# Antibody Fv variants against Mycobacterium tuberculosis MT0529

The starting design was an antibody Fv set against a helix and a neighbouring strand of MT0529, an uncharacterized protein from Mycobacterium tuberculosis.

Target: MSRPQVELLTRAGCAICVRVAEQLAELSSELGFDMMTIDVDVAASTGNPGLRAEFGDRLPVVLLDGREHSYWEVDEHRLRADIARSTFGSPPDKRLP

Starting design: VH: QVQLQESGPGLVKPSETLSLTCTVSGFSINNGIWHWVRQAPGKGLEWLGVIVQEIINQYNTPFTSRLTISVDTSKNQFSLKLSSVTAADTAVYYCARSRKNAFDHWGQGTLVTVSS VL: EIVLTQSPDFQSVTPKEKVTITCRASQSVDDYLHWYQQKPDQSPKLLIKHTSELASGIPSRFSGSGSGTDFTLTINSLEAEDAATYYCQQYKDPLLTFGQGTKLEIK

Modelled complex:
Amino acid sequence: MSRPQVELLTRAGCAICVRVAEQLAELSSELGFDMMTIDVDVAASTGNPGLRAEFGDRLPVVLLDGREHSYWEVDEHRLRADIARSTFGSPPDKRLP
Amino acid sequence: QVQLQESGPGLVKPSETLSLTCTVSGFSINNGIWHWVRQAPGKGLEWLGVIVQEIINQYNTPFTSRLTISVDTSKNQFSLKLSSVTAADTAVYYCARSRKNAFDHWGQGTLVTVSS
Amino acid sequence: EIVLTQSPDFQSVTPKEKVTITCRASQSVDDYLHWYQQKPDQSPKLLIKHTSELASGIPSRFSGSGSGTDFTLTINSLEAEDAATYYCQQYKDPLLTFGQGTKLEIK
């Protein structure tokens, strides 16, 4: 089973980003997902502007396996549930709206 | 199991840069939350800053212009650089790990004296 | 910045007495407060988490209480090894701050 991939989209000088990063780092140790942090301004300046274009107005953004999972905060309850399904190989279940 | 150990010069001249390294064992540095805290002789604890995931950091307000905290993933280490030091920067320097913003593991501390 | 002010700064205490140390915050920190013990020439040790939860291995004679701006650390029956300096630390604000410390000495 491949490990779930969690990406934190961030920007320099973002105070909320520090607490979101701390929360994700603790969860990554507990739940066993891989975590990666991307500065959207650095990515844009090095030829990859898409993340800033799509997400730059609502940072920080949490992606799970490339899909937006939450912004401004960690949706911890839903993240725990989604990681548990992914790591144990259960099919994704339908989520009520 | 998690152990932290500070290293670096114990004497630094005024106006120069204080440089310390914390070696982490028993835990991957990429998954933790890492801090520097200092204590001037006979004084209390002062939080200096935190680093998460190599690039996300926050420094205590008095240090924002002088402090750099960085990570060396290949050595499982993180470092402190404090520029333009004065005698007021003489202190025991601790590295620490946090969980829920509580410092649950500390290094032994290293005294750095700023003196001519 | 949230300033934490501890009382007293130091206290001479007799073994088996009840000791109370207070920590007052300059603004509400809800219940986001930890306590540390630091013995001479040692690193600090986490004592109480989140206002009232004993850290691993801490004897039950230690307790914590409070909320908002007023917090208390209590040592119910002081032992000689409890001679140390005690610090509160808030984590409501990401700019973490400590109280100035309370030193307990044995008479």

Numbering runs sequentially along each chain; binder residues are marked VH or VL, and unmarked residues are the target's. In CDR-H2, VH V52, Q53, I55, I56 and Q58 covered a largely nonpolar target patch of V18, A21, M35 and T37. VH I33 lay against the acidic pair E22 and E26, while VH N101 hydrogen-bonded to E22 and the VH K100 backbone to E26. CDR-L3 met R19. All structures and effects here are a model's predictions, plausible but untested by experiment.

Round 1. VH N31V, in CDR-H1, left predicted affinity about the same. Asparagine had only grazed A25, S28 and S29, and valine grazed A25 alone, so neither seemed to contribute much. The starting design remained the reference.

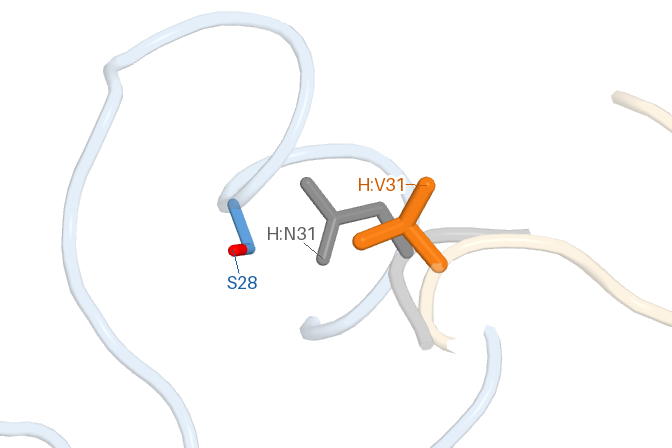
VH N31V near target S28, with the old side chain gray, the new one orange and the target blue. Throughout, dashed lines are the polar contacts of just the one model drawn; the text goes by what most predictions agree on, which may be fewer bonds.

Round 2. With VH I33D, in CDR-H1, predicted affinity fell sharply. Isoleucine had rested against E22 and E26, whereas the aspartate variant could not be placed reliably. Repulsion from the glutamates was a likely cause, though no dependable contacts were available to show it.

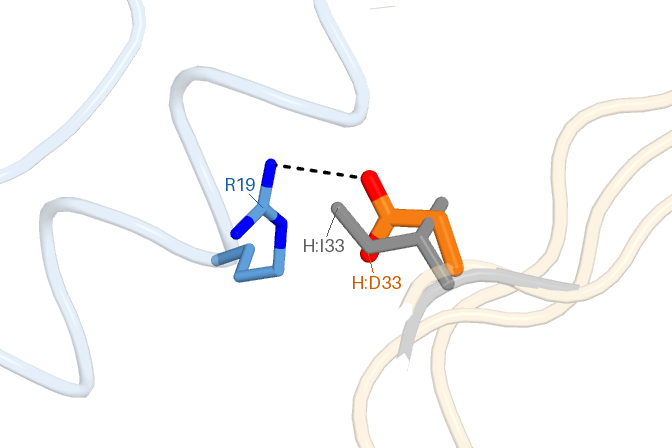
VH I33D with target R19, the old binder laid onto the new pose.

Round 3. VL P94D, in CDR-L3, raised predicted affinity slightly and became the reference. Aspartate kept proline's contact with R19 and added a salt bridge to it, a plausible source of the gain. Elsewhere, VH F27 met S29, VH N31 hydrogen-bonded to S28 and VH Q53 to the M35 backbone, while the VL Y91 backbone lost its bond to R19.

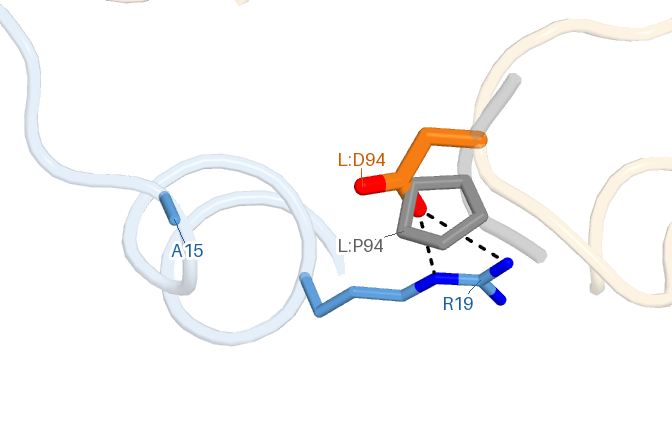
VL P94D with target A15 and R19.

Round 4. VH I33N made no appreciable difference to predicted affinity and was not kept. Asparagine stayed against E22 and hydrogen-bonded to its backbone and to E26, suggesting that a neutral polar group could stand in for isoleucine's packing. VL Y91 regained its bond to R19, but VH Q53 lost its bond to M35 and VL D94 its packing against R19.

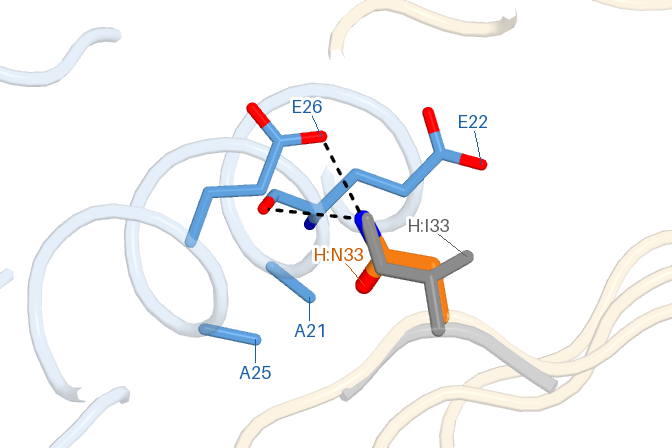
VH I33N with target A21, E22, A25 and E26.

Round 5. After VH R99H, in CDR-H3, predicted affinity held level and the reference stood. Histidine settled against E26, which arginine had only brushed, but the closer contact brought no evident benefit.

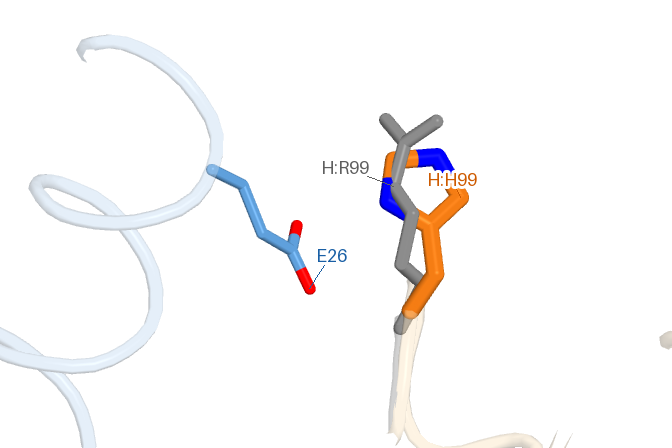
VH R99H beside target E26.

Round 6. VH I56V, in CDR-H2, gave a slight rise in predicted affinity and was carried forward. Isoleucine had touched T10, C17, V18, A21 and T37; valine retained V18, A21 and T37. The shorter branched side chain may have fitted this patch more comfortably, although the contacts alone did not explain the gain.

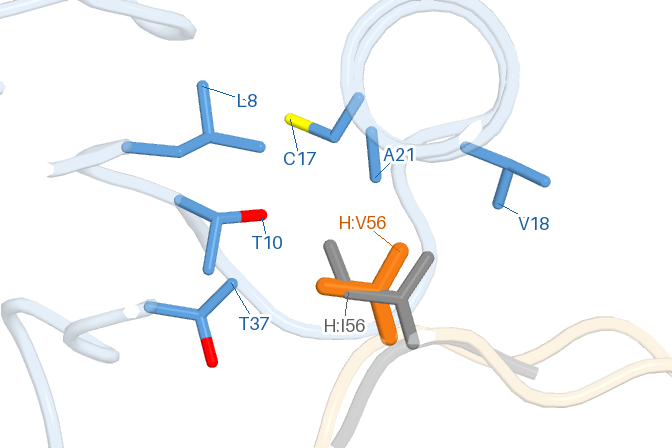
VH I56V among target T10, C17, V18, A21 and T37.

Round 7. VH I33P lowered predicted affinity. Proline kept isoleucine's contact with E22 but no longer reached E26. The salt bridge from VH K100 to E26 also went, as did packing of VH I55 against I38 and VL D94 against R19. New contacts from VH R99 to E26 and S29 apparently did not compensate, and proline's constrained backbone may have disturbed the loop.

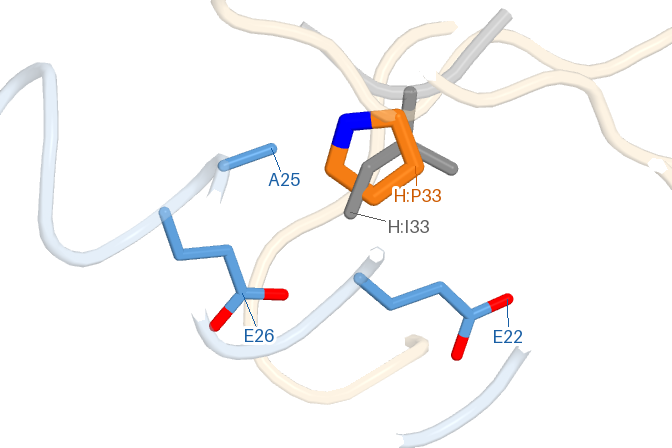
VH I33P with target E22, A25 and E26.

Round 8. With VH Q53L, in CDR-H2, predicted affinity fell. Glutamine had lain along M35 and T37 and hydrogen-bonded to the M35 backbone. Leucine touched A21, A25 and M35 and bonded to T37 through its own backbone, but its side chain could not replace the amide's bond. The swap also cost the contacts of VH I55 with I38 and VH V56 with T37, and the VH K100 salt bridge.

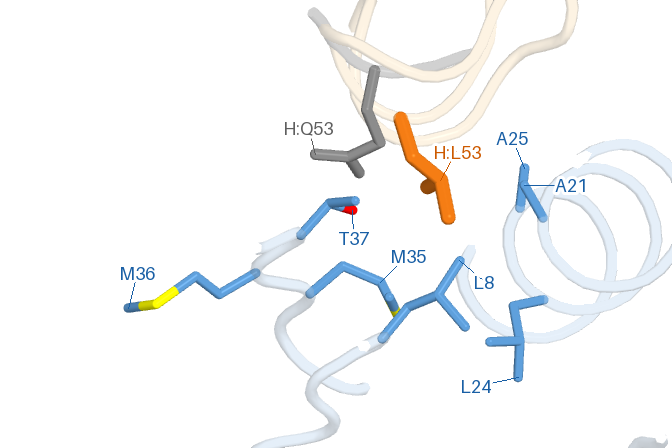
VH Q53L with target A21, A25, M35 and T37.

Round 9. VH G32A, in CDR-H1, sent predicted affinity down steeply. Glycine had skimmed A25, and alanine found no consistent contact. VH N31 lost its bond to S28, VH Q53 its bond to M35 and VH I55 its contact with I38, although hydrogen bonds to S29, T37 and E22 appeared. The loop may have needed glycine's small size or backbone freedom to position its neighbours.

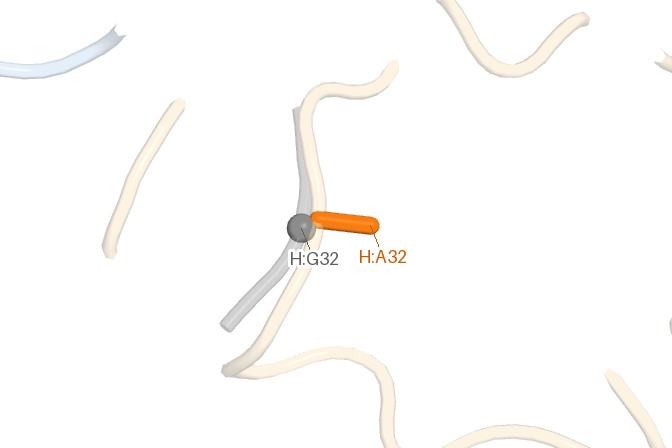
VH G32A, with no target residue close enough to be drawn.

Round 10. VH Q53Y brought a large fall in predicted affinity. Tyrosine spread over A21, L24, A25, M35 and T37, hydrogen-bonding to S28 and the backbones of L24 and A25. Yet glutamine's bond to M35 was gone, as were the contacts of VH N31 with S28, VH I55 with I38 and VH V56 with T37. The bulky ring seemed to engage the helix at the expense of the loop's fit along the strand.

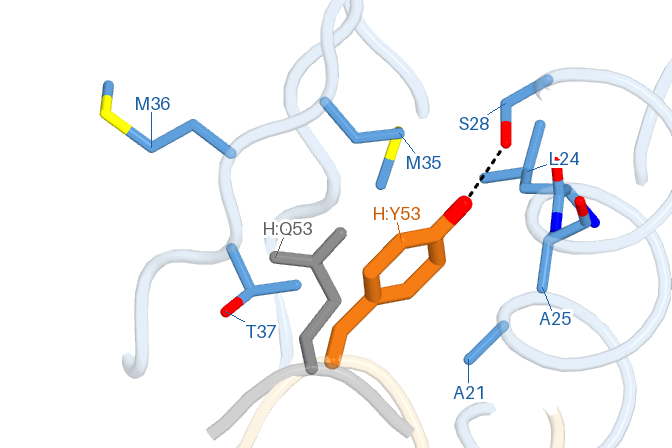
VH Q53Y with target A21, L24, A25, S28, M35 and T37.

Round 11. VH V52I, in CDR-H2, left predicted affinity essentially unchanged, so valine stayed. Both side chains sat against A21 and E22, and the extra carbon found no new partner. VH R99 gained contact with E26, while VH V56 lost contact with T37.

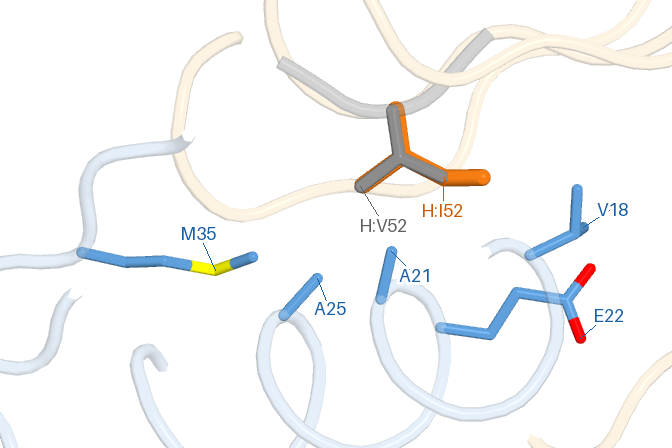
VH V52I with target V18, A21, E22, A25 and M35.

Round 12. On swapping in VH Q53F, predicted affinity fell. Phenylalanine contacted A21, L24, A25 and M35, and the VH K100 salt bridge disappeared. Like leucine and tyrosine, it gave up the M35 backbone bond and loosened VH I55 from I38 and VH V56 from T37. These shared losses probably mattered in combination, since the M35 bond in round 4 and the T37 contact in round 11 had each gone without a net penalty.

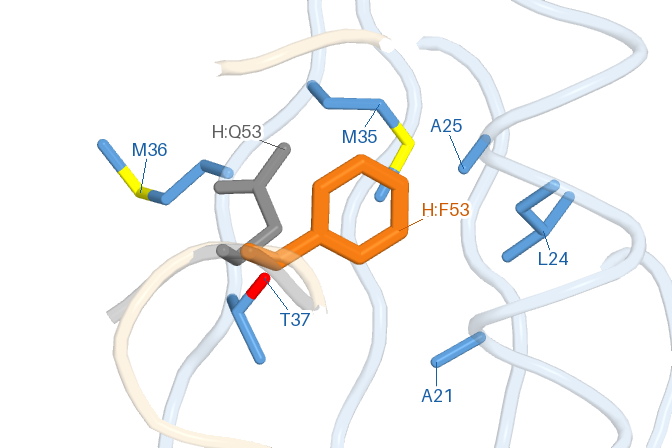
VH Q53F with target A21, L24, A25, M35 and T37.

Round 13. VH I33K caused predicted affinity to fall sharply. Isoleucine's fit against E22 and E26 gave way to a complex too uncertain to interpret. Lysine might have seemed a natural partner for glutamates, but both charges had now fared badly, suggesting a position too enclosed to accommodate a charged group.

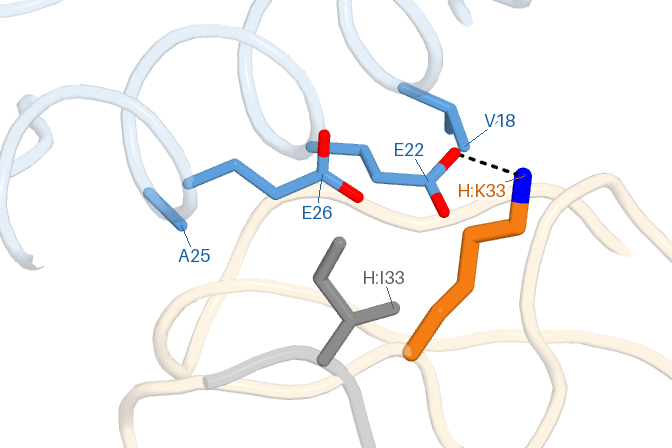
VH I33K with target V18, E22, A25 and E26.

Round 14. With VH R99Y, predicted affinity rose slightly, and the variant became the reference. Arginine had made only glancing contact with E26 and S29, whereas tyrosine lay against E26. Histidine had also reached E26, without benefit and on an earlier reference, so the larger ring may have offered a better packing surface.

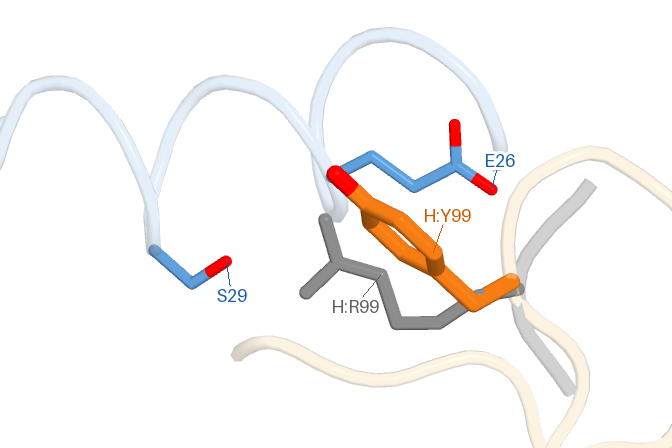
VH R99Y with target E26 and S29.

Round 15. VH N101G, in CDR-H3, raised predicted affinity and was kept. In the reference, asparagine had only brushed E22 and E26, and glycine remained faintly in touch with E26. The main change was at VL Y91, which now packed against R19 and E22 and hydrogen-bonded to E22, while VH I55 lost contact with T10. Removing the side chain probably made room for that tyrosine to reach the helix.

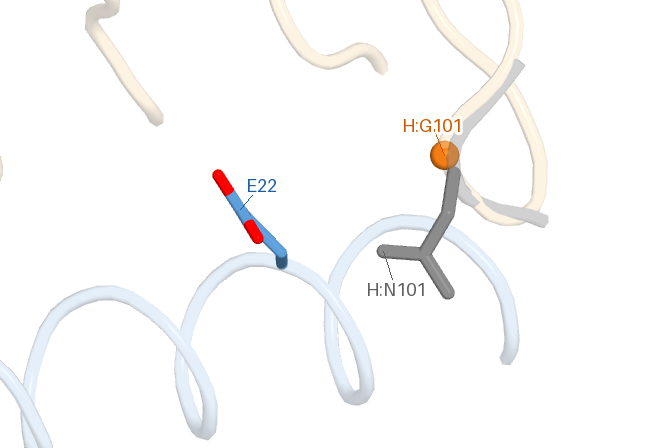
VH N101G near target E22.

The best design combined VH I56V, VH R99Y, VH N101G and VL P94D. Its predicted affinity was far above that of the start, and its interface was modelled with confidence.

Final design: VH: QVQLQESGPGLVKPSETLSLTCTVSGFSINNGIWHWVRQAPGKGLEWLGVIVQEIVNQYNTPFTSRLTISVDTSKNQFSLKLSSVTAADTAVYYCARSYKGAFDHWGQGTLVTVSS VL: EIVLTQSPDFQSVTPKEKVTITCRASQSVDDYLHWYQQKPDQSPKLLIKHTSELASGIPSRFSGSGSGTDFTLTINSLEAEDAATYYCQQYKDDLLTFGQGTKLEIK

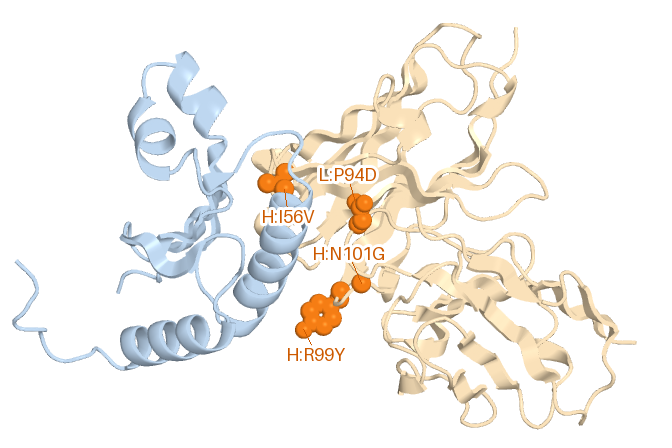
The whole final complex, with the target pale blue, the binder pale orange and side chains that differ from the start as orange spheres.

Overall, the predictions favored a binder that spanned both helix and strand. Compact nonpolar side chains at VH 52 and 56 covered the area around V18 and A21, while VH Q53 offered an amide to the M35 backbone and VH I55 followed T37 to D39. VH F27 and N31 held the helix near S28 and S29. The acidic E22 and E26 were best met by isoleucine or asparagine at VH 33, the backbone of VH K100, and tyrosines at VH 99 and VL 91, with glycine at VH 101 apparently leaving space. Aspartate at VL 94 was mildly favored, although its salt bridge to R19 was not among the final contacts. The predictions disfavored either charge or proline at VH 33, leucine or aromatic rings at VH 53, and even an added methyl group at VH G32.